# Reading a Nanobody Interface on Ammonia Monooxygenase

A tryptophan is broad, flat and mostly greasy, yet its ring carries one N–H that can form a hydrogen bond. The site studied here displays several, two on strands and one on a loop, among valines, a histidine, an arginine and flexible glycines. A binder must cover greasy surface there without leaving polar groups unsatisfied.

The target is bacterial ammonia monooxygenase, the enzyme that begins nitrification by oxidising ammonia; the chain shown may be only one domain of it. The binder is a nanobody, a single antibody domain that reaches its target with three loops: CDR1, CDR2 and CDR3. The structures, and every effect on binding, come from a structure prediction model's scoring of the interface, not from measurements.

Target sequence: MQENNESPSVIEDGAWLSFACPHCHVWVTVHRPEVNCGIFRHGVFRETGQPVPPHASQPDCEQWHATDQIWGCGKPFRLSRGAGGVDDGFRVDICDYI

Starting nanobody: QVQLQESGGGLVQAGGSLRLSCAASGGTFSLNNMAWFRQAPGKAREFAAGINIIIDKTDYEDSVKGRFTISRDNAKNTMYLQMNSLKPEDTAVYYCAAVEFSFGFFLEREPAYRYWGKGTQVTVSS

Structure prediction before any mutation:
Amino acid sequence: MQENNESPSVIEDGAWLSFACPHCHVWVTVHRPEVNCGIFRHGVFRETGQPVPPHASQPDCEQWHATDQIWGCGKPFRLSRGAGGVDDGFRVDICDYI
Amino acid sequence: QVQLQESGGGLVQAGGSLRLSCAASGGTFSLNNMAWFRQAPGKAREFAAGINIIIDKTDYEDSVKGRFTISRDNAKNTMYLQMNSLKPEDTAVYYCAAVEFSFGFFLEREPAYRYWGKGTQVTVSS
Repeated sequence: MQENNESPSVIEDGAWLSFACPHCHVWVTVHRPEVNCGIFRHGVFRETGQPVPPHASQPDCEQWHATDQIWGCGKPFRLSRGAGGVDDGFRVDICDYI
Repeated sequence: QVQLQESGGGLVQAGGSLRLSCAASGGTFSLNNMAWFRQAPGKAREFAAGINIIIDKTDYEDSVKGRFTISRDNAKNTMYLQMNSLKPEDTAVYYCAAVEFSFGFFLEREPAYRYWGKGTQVTVSS
């Protein structure tokens, strides 16, 4: 009955989703129409502002982070809608490098 | 947690200038987007100017373009808004806003910002 594993709340405001990264707790904002497969790497490249590709390999993400090429921790998370669809809102979870 | 402190507001005659400052402290200083929003009496808060610090891209509300200039001093973790040729309709409380990380560029989108200052009053008299 208690809400165990307090999933970080995903705040939905119009087309925008905001939440704390489940790995490093930095606040993240995403435009919902751009949530395709829901898989993300927590990073944008410092030189271009472009997101790390959602399926980038673990070795690449770790190297980019270690060499300061990206903003963000480089680790993977997944945004998904709850089983009840719109009424359940979104949740964010740690996922594998898929 | 990141804390934002605005300063530089006040009373100025139309045609005058003010420079607002927003100092960021208290957390990591890896802020992705910063912006100024303003709220005139009886109106909704609206975007005035913003900056993406990764690529130094700026954006402005049409009514302030050419009069306002946003900038940042990376060494001081401080954002500035230079306001020139001020008009009575610029009278508002000006809020500094910031967020650590964003996948998209939405400088004008109020819900995208995590951290907010308390605001500083700017009053422009005729």

Residues are numbered sequentially along each chain. On the target, Trp16 and Trp27 lie in strands and Trp71 in a loop. The model does not place the starting nanobody reliably, so its contacts cannot be read. It is the first current lead, and each trial changes whichever design holds that place.

## Trial 1: Phe103→Asn / Arg109→Ile

Both mutations fall in the binder's CDR3. Phe103, large and aromatic, becomes a small polar amide, while Arg109 trades its positive charge for a greasy branched chain. What the old residues touch is unknown. Does exchanging character at these two positions help?

Result: The modelled interaction gets weaker, and the current lead stays. The new design has no dependable placement either, so the contacts offer no explanation.

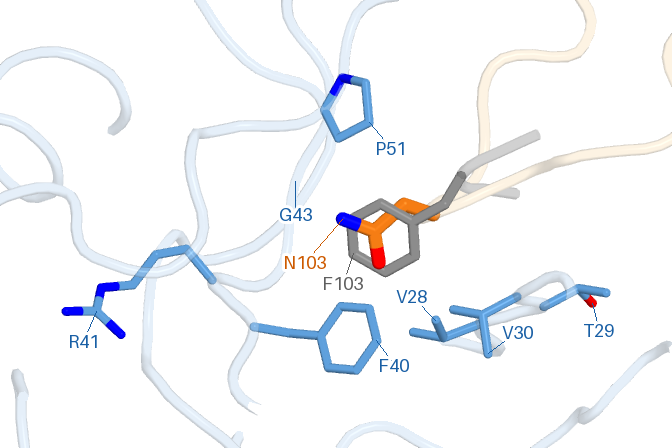
Close-up of Phe103→Asn near target residues Val28, Val30, Phe40 and Pro51, with the old side chain in gray, the new one in orange and the target's residues in blue. Only one of the repeated predictions is pictured each time, with dashes for its possible hydrogen bonds; the text goes by what most predictions agree on, which may be fewer bonds.

## Trial 2: Ile54→Pro / Gly104→Asp / Phe106→Thr

Ile54 sits in the binder's CDR2, Gly104 and Phe106 in CDR3. The mutations bring in a rigid proline, a negative charge and a small hydroxyl-bearing side chain. The old contacts are still unreadable. Can this trio give the loops a better hold?

Result: The modelled interaction gets stronger, and all three mutations carry forward into a new current lead. Contacts can now be read: the binder's Pro54 rests on the target's Trp71 and Asp104 lies against Trp16, while Thr106 has no steady partner. Proline's flat, apolar ring plausibly suits a tryptophan face, but the gain belongs to the trio.

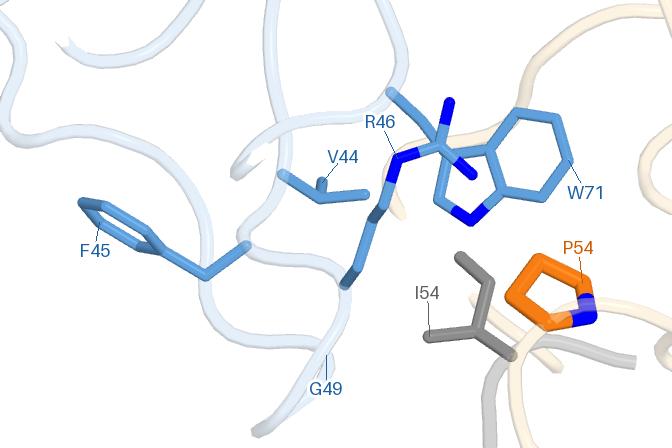
Close-up of Ile54→Pro near target residues Val44, Arg46, Gly49 and Trp71.

## Trial 3: Glu100→Gln / Arg109→Asp

In the current lead, the binder's Glu100 lies against the target's Val26 and Trp27, and Arg109 against Trp16. One mutation removes a negative charge while nearly keeping the shape; the other turns a long positive side chain into a short negative one. What does this redistribution of charge do?

Result: The modelled interaction gets much stronger, and both mutations are kept in the new current lead. Gln100 still touches Val26, and its side chain hydrogen-bonds to the backbone of Trp27. Asp109 hydrogen-bonds to Trp16 while staying packed on it. Nearby, Ser102 now hydrogen-bonds to Thr29 and Asp104 reaches His31. A neutral amide may be easier to bury beside Val26 than a charged acid, though the two mutations share the credit.

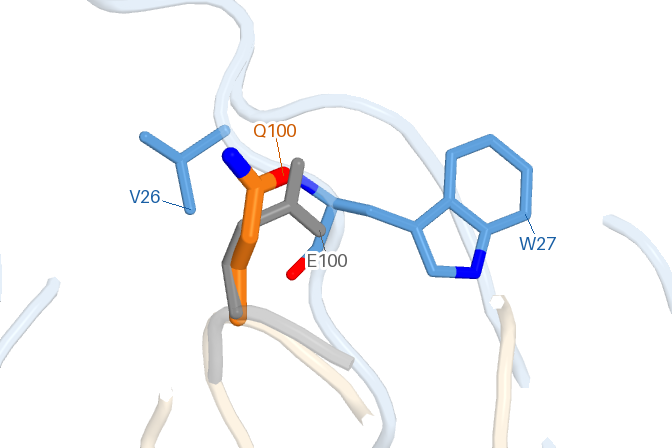
Close-up of Glu100→Gln beside target residues Val26 and Trp27.

## Trial 4: Leu31→Pro / Phe101→His

The binder's Leu31, in CDR1, only grazes the target's Trp71. Phe101, in CDR3, is far busier: its backbone pairs with the backbones of Trp27 and Thr29, and its ring lies among Val28, His42, Gly43, Val44, Trp71 and Gly72. Could a smaller, more polar ring do the same job?

Result: Much weaker, by the model's estimate, and the current lead stays. Neither new residue has a reliable position. Histidine is less greasy than phenylalanine, which may suit this pocket poorly, but Leu31→Pro came along and could share the blame.

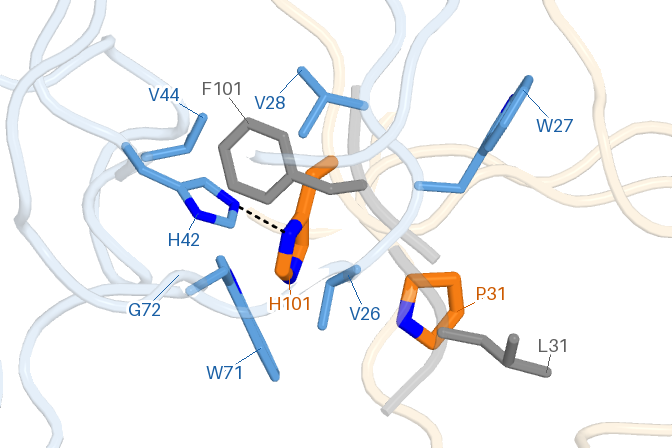
Close-up of Leu31→Pro and Phe101→His near target residues Val28, His42, Val44 and Trp71.

## Trial 5: Phe101→Val

Now the binder's Phe101 changes alone, from the same starting contacts: backbone pairing with the target's Trp27 and Thr29, and a ring set between Val28, Val44 and Trp71. Valine is greasy too, but small and without a ring. Is greasiness enough?

Result: It is not, according to the prediction. The modelled interaction gets much weaker, the binder's placement is lost, and the current lead is unchanged. With only one mutation, the loss can be assigned to position 101. Valine probably fills too little of the space the aromatic ring occupied.

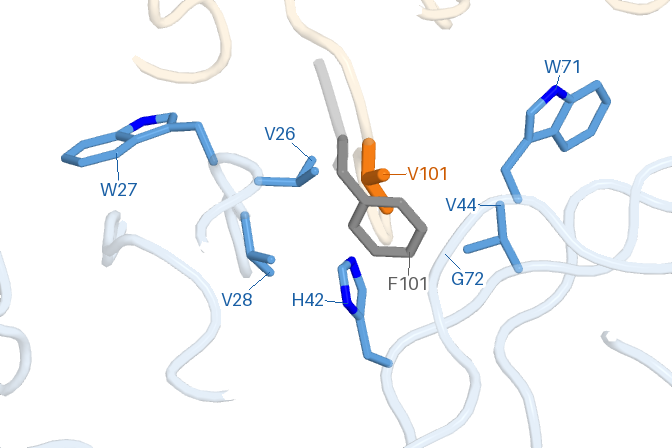
Close-up of Phe101→Val near target residues Val28, His42, Val44 and Trp71.

## Trial 6: Ser102→Asn / Ala112→Asp

The binder's Ser102 hydrogen-bonds to the target's Thr29, and Ala112 packs against Trp16. Asparagine is polar like serine but larger; aspartate is larger than alanine and charged. Is there room for both?

Result: The modelled interaction gets much weaker, and the current lead stays in place. Neither new residue can be placed with confidence. Extra bulk may be the problem, but the pair cannot be separated and no contacts remain to show it.

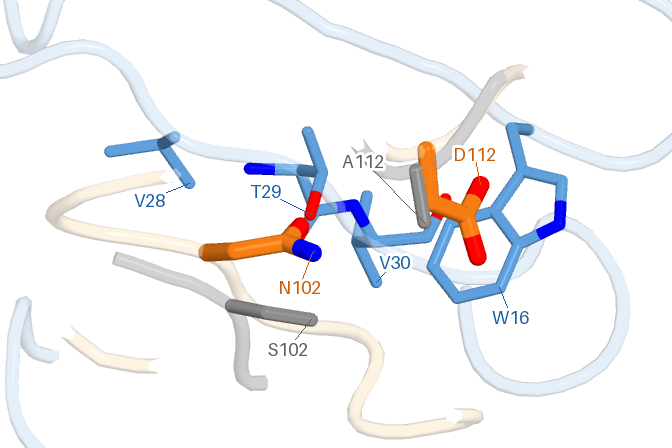
Close-up of Ser102→Asn and Ala112→Asp near target residues Trp16 and Thr29, with the variant laid onto the earlier design's pose.

## Trial 7: Ser102→Arg

Here the binder's Ser102, hydrogen-bonded to the target's Thr29, changes by itself to arginine, which is long and positively charged. Would the extra reach find something useful?

Result: Arginine does find a partner, yet the modelled interaction gets much weaker and the current lead holds. Arg102 lies against Trp16 and no longer bonds to Thr29. Its neighbours suffer as well: Phe103 loses its backbone pairing with Thr29, and Asp104 leaves both Trp16 and His31. A side chain this large probably cannot fit where serine did without disturbing the loop.

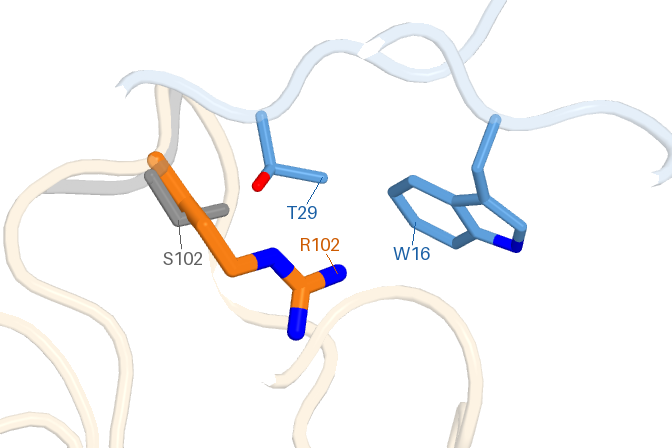
Close-up of Ser102→Arg near target residues Trp16 and Thr29.

## Trial 8: Phe101→Leu / Ser102→Glu

Two neighbours in the binder's CDR3 change together. Phe101 pairs with the backbones of the target's Trp27 and Thr29 and packs around Val44 and Trp71; Ser102 hydrogen-bonds to Thr29. Leucine is greasy and larger than valine, while glutamate adds length and negative charge. Does the pair hold on?

Result: The model expects a much weaker interaction, and the current lead survives. Both residues lose their dependable placement. Leucine lacks the aromatic ring and glutamate is bulkier than serine, so either could contribute; the trial does not say which.

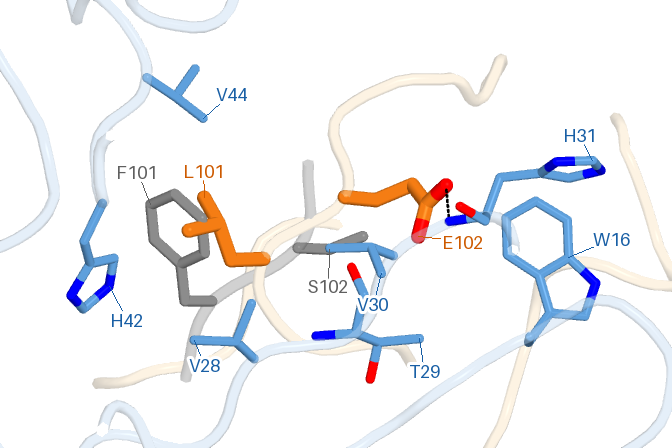
Close-up of Phe101→Leu and Ser102→Glu near target residues Val28, Thr29, His42 and Val44.

## Trial 9: Ile55→Leu / Asp109→Tyr

The binder's Ile55, in CDR2, touches the target's Thr48. Asp109, in CDR3, hydrogen-bonds to Trp16 and packs on it. Leucine merely reshapes a greasy side chain, but tyrosine offers a large ring to a tryptophan. Is aromatic against aromatic an improvement?

Result: The modelled interaction gets weaker, so neither mutation is kept. Leu55 touches Thr48 and Gly49, and Tyr109 packs on Trp16 while its side chain hydrogen-bonds to the backbone of Asp13. But Pro111 and Ala112 come away from Trp16, and Asp104 from His31. Tyrosine's bulk may be crowding them out, though Ile55→Leu is not excluded as a cause.

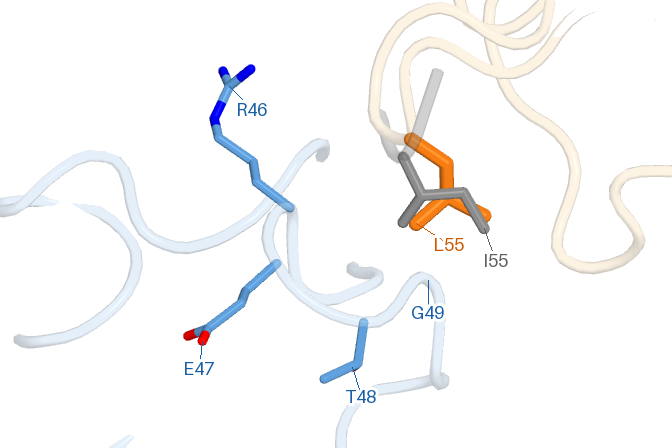
Close-up of Ile55→Leu near target residues Glu47, Thr48 and Gly49.

## Trial 10: Ser30→Tyr / Ile55→Val / Phe101→Tyr

The binder's Ser30, in CDR1, lies on the target's Trp71, and Ile55 touches Thr48. Phe101 keeps its backbone pairing with Trp27 and Thr29 and its ring near Val28, Val44 and Trp71. Tyrosine at 101 preserves the ring and adds one hydroxyl. Is that close enough?

Result: Much weaker again in the model, with no reliable placement, and the current lead stays. The added hydroxyl may be unwelcome in greasy surroundings, but three mutations came together and the cause stays open.

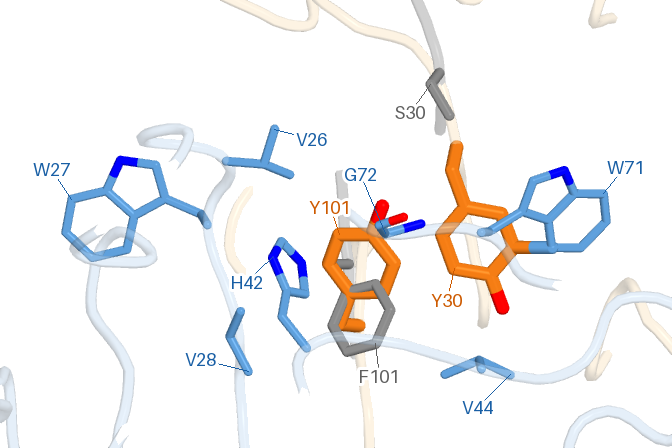
Close-up of Ser30→Tyr and Phe101→Tyr near target residues Val28, His42, Val44 and Trp71.

## Trial 11: Phe101→Asn

The binder's Phe101 changes alone once more, with the same backbone pairing to the target's Trp27 and Thr29 and the same ring contacts at stake. Asparagine is small and polar. Can the backbone pairing carry the position without a greasy side chain?

Result: The modelled interaction gets much weaker, the placement is lost, and the current lead remains. Asparagine has neither the size nor the greasiness to replace the ring, which is the likely reason.

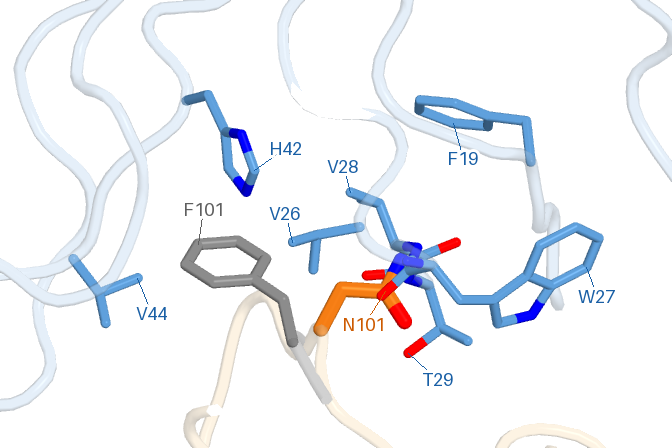
Close-up of Phe101→Asn near target residues Val26, Val28, His42 and Val44, with the variant laid onto the earlier design's pose.

## Trial 12: Ser102→Gly

Larger side chains have been tried in place of the binder's Ser102, which hydrogen-bonds to the target's Thr29. Glycine goes the other way, removing the side chain altogether. Does less bulk help?

Result: No; the modelled interaction gets much weaker and the current lead is kept. Gly102 only brushes Thr29 and Val44. Phe103 gains Val44 and Phe105 shifts from Gly49 to Trp16, but Asp104 loses both Trp16 and His31. Glycine has no hydroxyl with which to make serine's bond, a probable part of the loss.

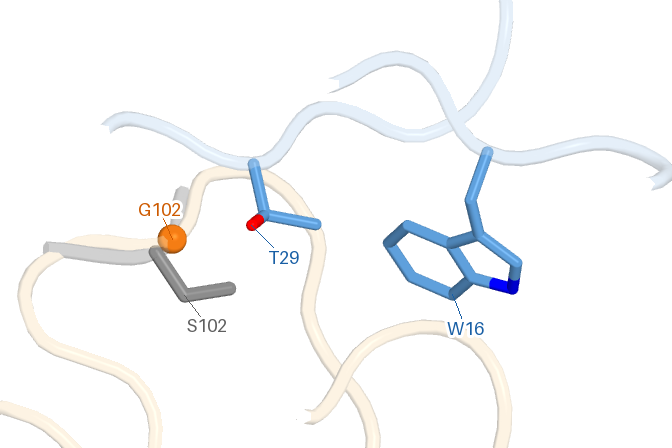
Close-up of Ser102→Gly near target residues Trp16 and Thr29.

## Trial 13: Ser30→Gln / Ser102→Asn / Asp104→Glu

All three mutations lengthen a side chain while keeping it polar. The binder's Ser30 lies on the target's Trp71, Ser102 bonds to Thr29, and Asp104 packs on Trp16 and His31. Is the same chemistry with more reach an advantage?

Result: The modelled interaction gets weaker, and the current lead stays. The three new residues keep the old contacts, and Asn102 adds Trp16. The backbones of Phe101 and Ala112 even gain hydrogen bonds to Thr29. Against that, Thr106 leaves Trp16 and Asp109 loses its hydrogen bond there. Longer side chains may be pushing these neighbours aside, but no single mutation can be blamed.

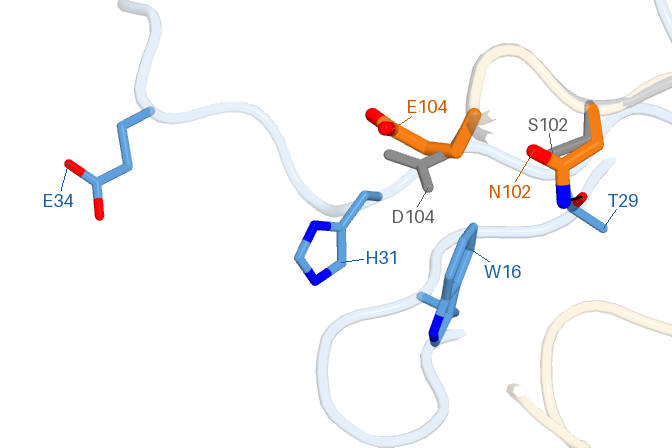
Close-up of Ser102→Asn and Asp104→Glu near target residues Trp16, Thr29 and His31.

## Trial 14: Ser102→Lys / Phe103→Ile / Asp109→Ser

The binder's Phe103 packs among the target's Val28, Val30, Phe40, Pro51 and Phe77, and its backbone pairs with that of Thr29. Ser102 bonds to Thr29, and Asp109 bonds to and packs on Trp16. The replacements are a long positive chain, a smaller greasy one and a small neutral one. Does the loop tolerate them?

Result: The prediction is a much weaker interaction with no dependable placement, so the current lead stands. Isoleucine lacks the ring that Phe103 set into its greasy pocket, a plausible factor among three inseparable ones.

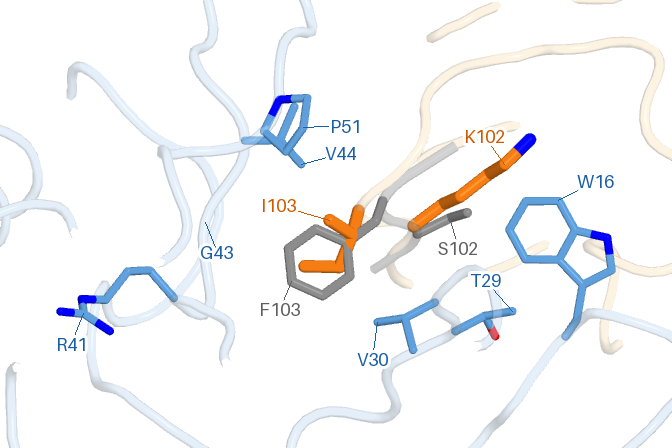
Close-up of Ser102→Lys and Phe103→Ile near target residues Trp16, Thr29, Val30 and Pro51.

## Trial 15: Ser30→Thr / Pro54→Arg / Val99→Ile

These mutations lie toward the edges. The binder's Ser30 and Pro54 rest on the target's Trp71, and Val99 only grazes Trp27 and Thr29. Threonine and isoleucine are slightly larger relatives of what they replace; arginine is long and charged. Does the periphery matter?

Result: The modelled interaction stays about the same, and the current lead is not replaced. Thr30 and Arg54 remain on Trp71, with Arg54 also reaching Val44. Asp104's side chain now hydrogen-bonds to the backbone of His31, yet Ser102 loses its bond to Thr29 and Ile55 leaves Thr48. Gains and losses may simply cancel.

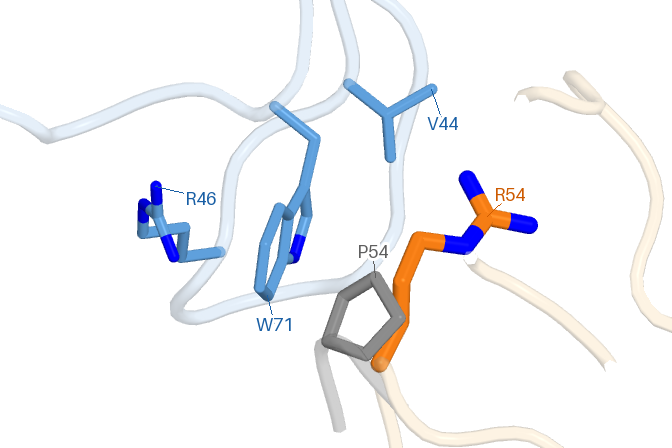
Close-up of Pro54→Arg near target residues Val44, Arg46 and Trp71.

## Trial 16: Ser30→Arg / Phe101→Leu / Phe105→His

The binder's Ser30 lies on the target's Trp71, Phe101 holds its backbone pairing and greasy contacts, and Phe105 touches Gly49. Leucine returns at 101 with different company. What happens this time?

Result: The placement survives, but the modelled interaction gets weaker and the current lead stays. Leu101 keeps the backbone pairing and every side-chain contact except Gly72. His105 hydrogen-bonds to the backbone of Gly49. Arg30 forms a salt bridge with Asp68 but also sits near Arg46, and that repulsion between like charges may cost something. The trial cannot divide the loss among the three.

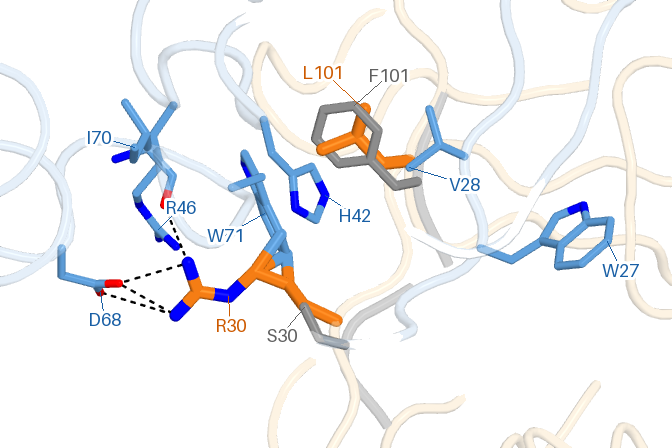
Close-up of Ser30→Arg and Phe101→Leu near target residues Val28, Arg46, Asp68 and Trp71.

## Trial 17: Thr106→Leu

In the current lead, the binder's Thr106 packs on the target's Trp16. Leucine removes the hydroxyl and adds greasy bulk. Does Trp16 prefer that?

Result: The modelled interaction gets stronger, and Thr106→Leu joins the new current lead. Leu106 covers both Trp16 and His31. Asp104's side chain also hydrogen-bonds to the backbone of His31, and the backbone of Ala112 to Thr29. This mutation stands alone, so the gain is its own; greater apolar contact with Trp16 is the likely reason.

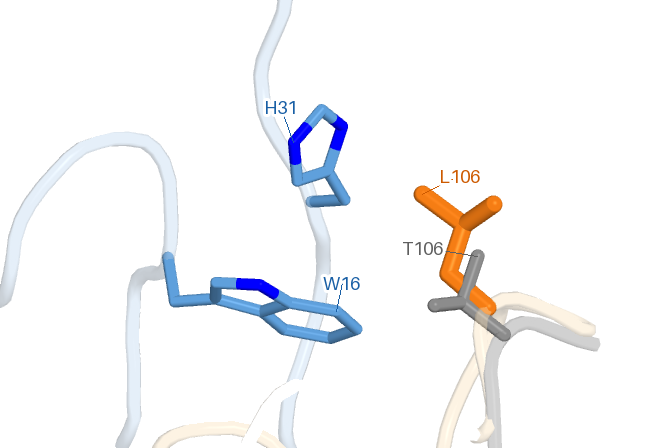
Close-up of Thr106→Leu near target residues Trp16 and His31.

## Trial 18: Leu31→Ile / Asp104→Gly / Ala112→Leu

The binder's Leu31 grazes the target's Trp71. Asp104 packs on Trp16 and His31 and hydrogen-bonds to the backbone of His31. Ala112 packs on Trp16, with its backbone bonded to Thr29. The mutations reshape one side chain, delete another and enlarge the third. Can the new arrangement absorb this?

Result: The modelled interaction gets much weaker, the placement is lost, and the current lead remains. Glycine cannot supply Asp104's side-chain contacts, which may explain part of the fall, but the three mutations are not separable.

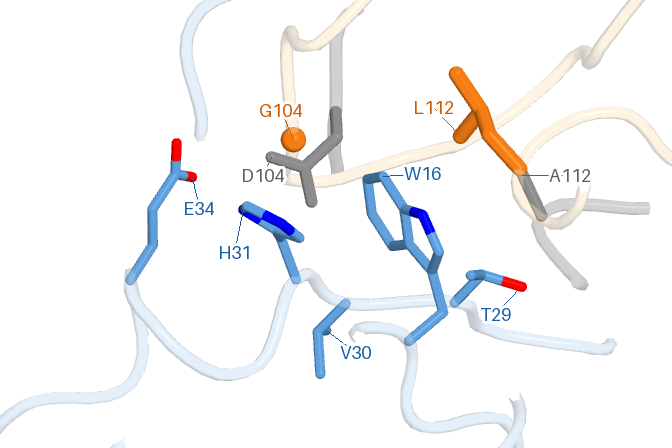
Close-up of Asp104→Gly and Ala112→Leu near target residues Trp16, Thr29 and His31.

## The overall best

The best design is the one from trial 17. It carries Ile54→Pro, Glu100→Gln, Gly104→Asp, Phe106→Leu and Arg109→Asp relative to the start. Its modelled interaction is much stronger than the starting nanobody's, though the model is only moderately confident in the interface.

Final nanobody: QVQLQESGGGLVQAGGSLRLSCAASGGTFSLNNMAWFRQAPGKAREFAAGINIPIDKTDYEDSVKGRFTISRDNAKNTMYLQMNSLKPEDTAVYYCAAVQFSFDFLLEDEPAYRYWGKGTQVTVSS

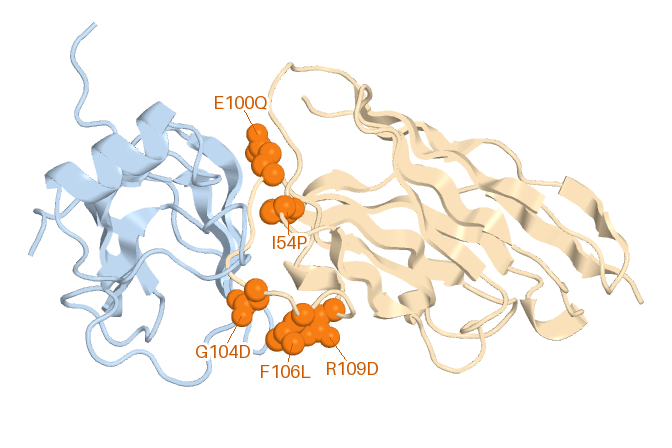
The whole final complex, with the target in pale blue, the binder in pale orange and the side chains that differ from the start as orange spheres.

## What this target wants from a binder

The predictions favor a CDR3 that carries most of the interface. At binder position 101 they favor phenylalanine, set among the target's Val28, Val44 and Trp71. Valine and asparagine each fail there alone, and histidine, leucine and tyrosine fall short in combinations. Position 103 also appears to want an aromatic ring, for the pocket around Val30, Phe40 and Phe77, though the evidence comes from mixed trials.

Position 102 favors serine: arginine is too much and glycine too little. Its bond to Thr29 is not the whole story, since trial 15 loses that bond without a change in predicted strength.

Around Trp16, the predictions favor a greasy leucine at 106 beside short acids at 104 and 109. Only the leucine is proven by a trial of its own. Small alanine at 112 looks sensible, since both larger replacements sat in failing combinations. Glutamine at 100 suits Val26 and the backbone of Trp27, but shares its credit with Asp109.

The rim at Trp71 and Thr48, met by positions 30, 53, 54 and 55, seems more forgiving: threonine at 30 and arginine at 54 came together at no net cost. What to avoid is a shrunken or polar residue at 101, a bulky or missing side chain at 102, and crowding around Trp16.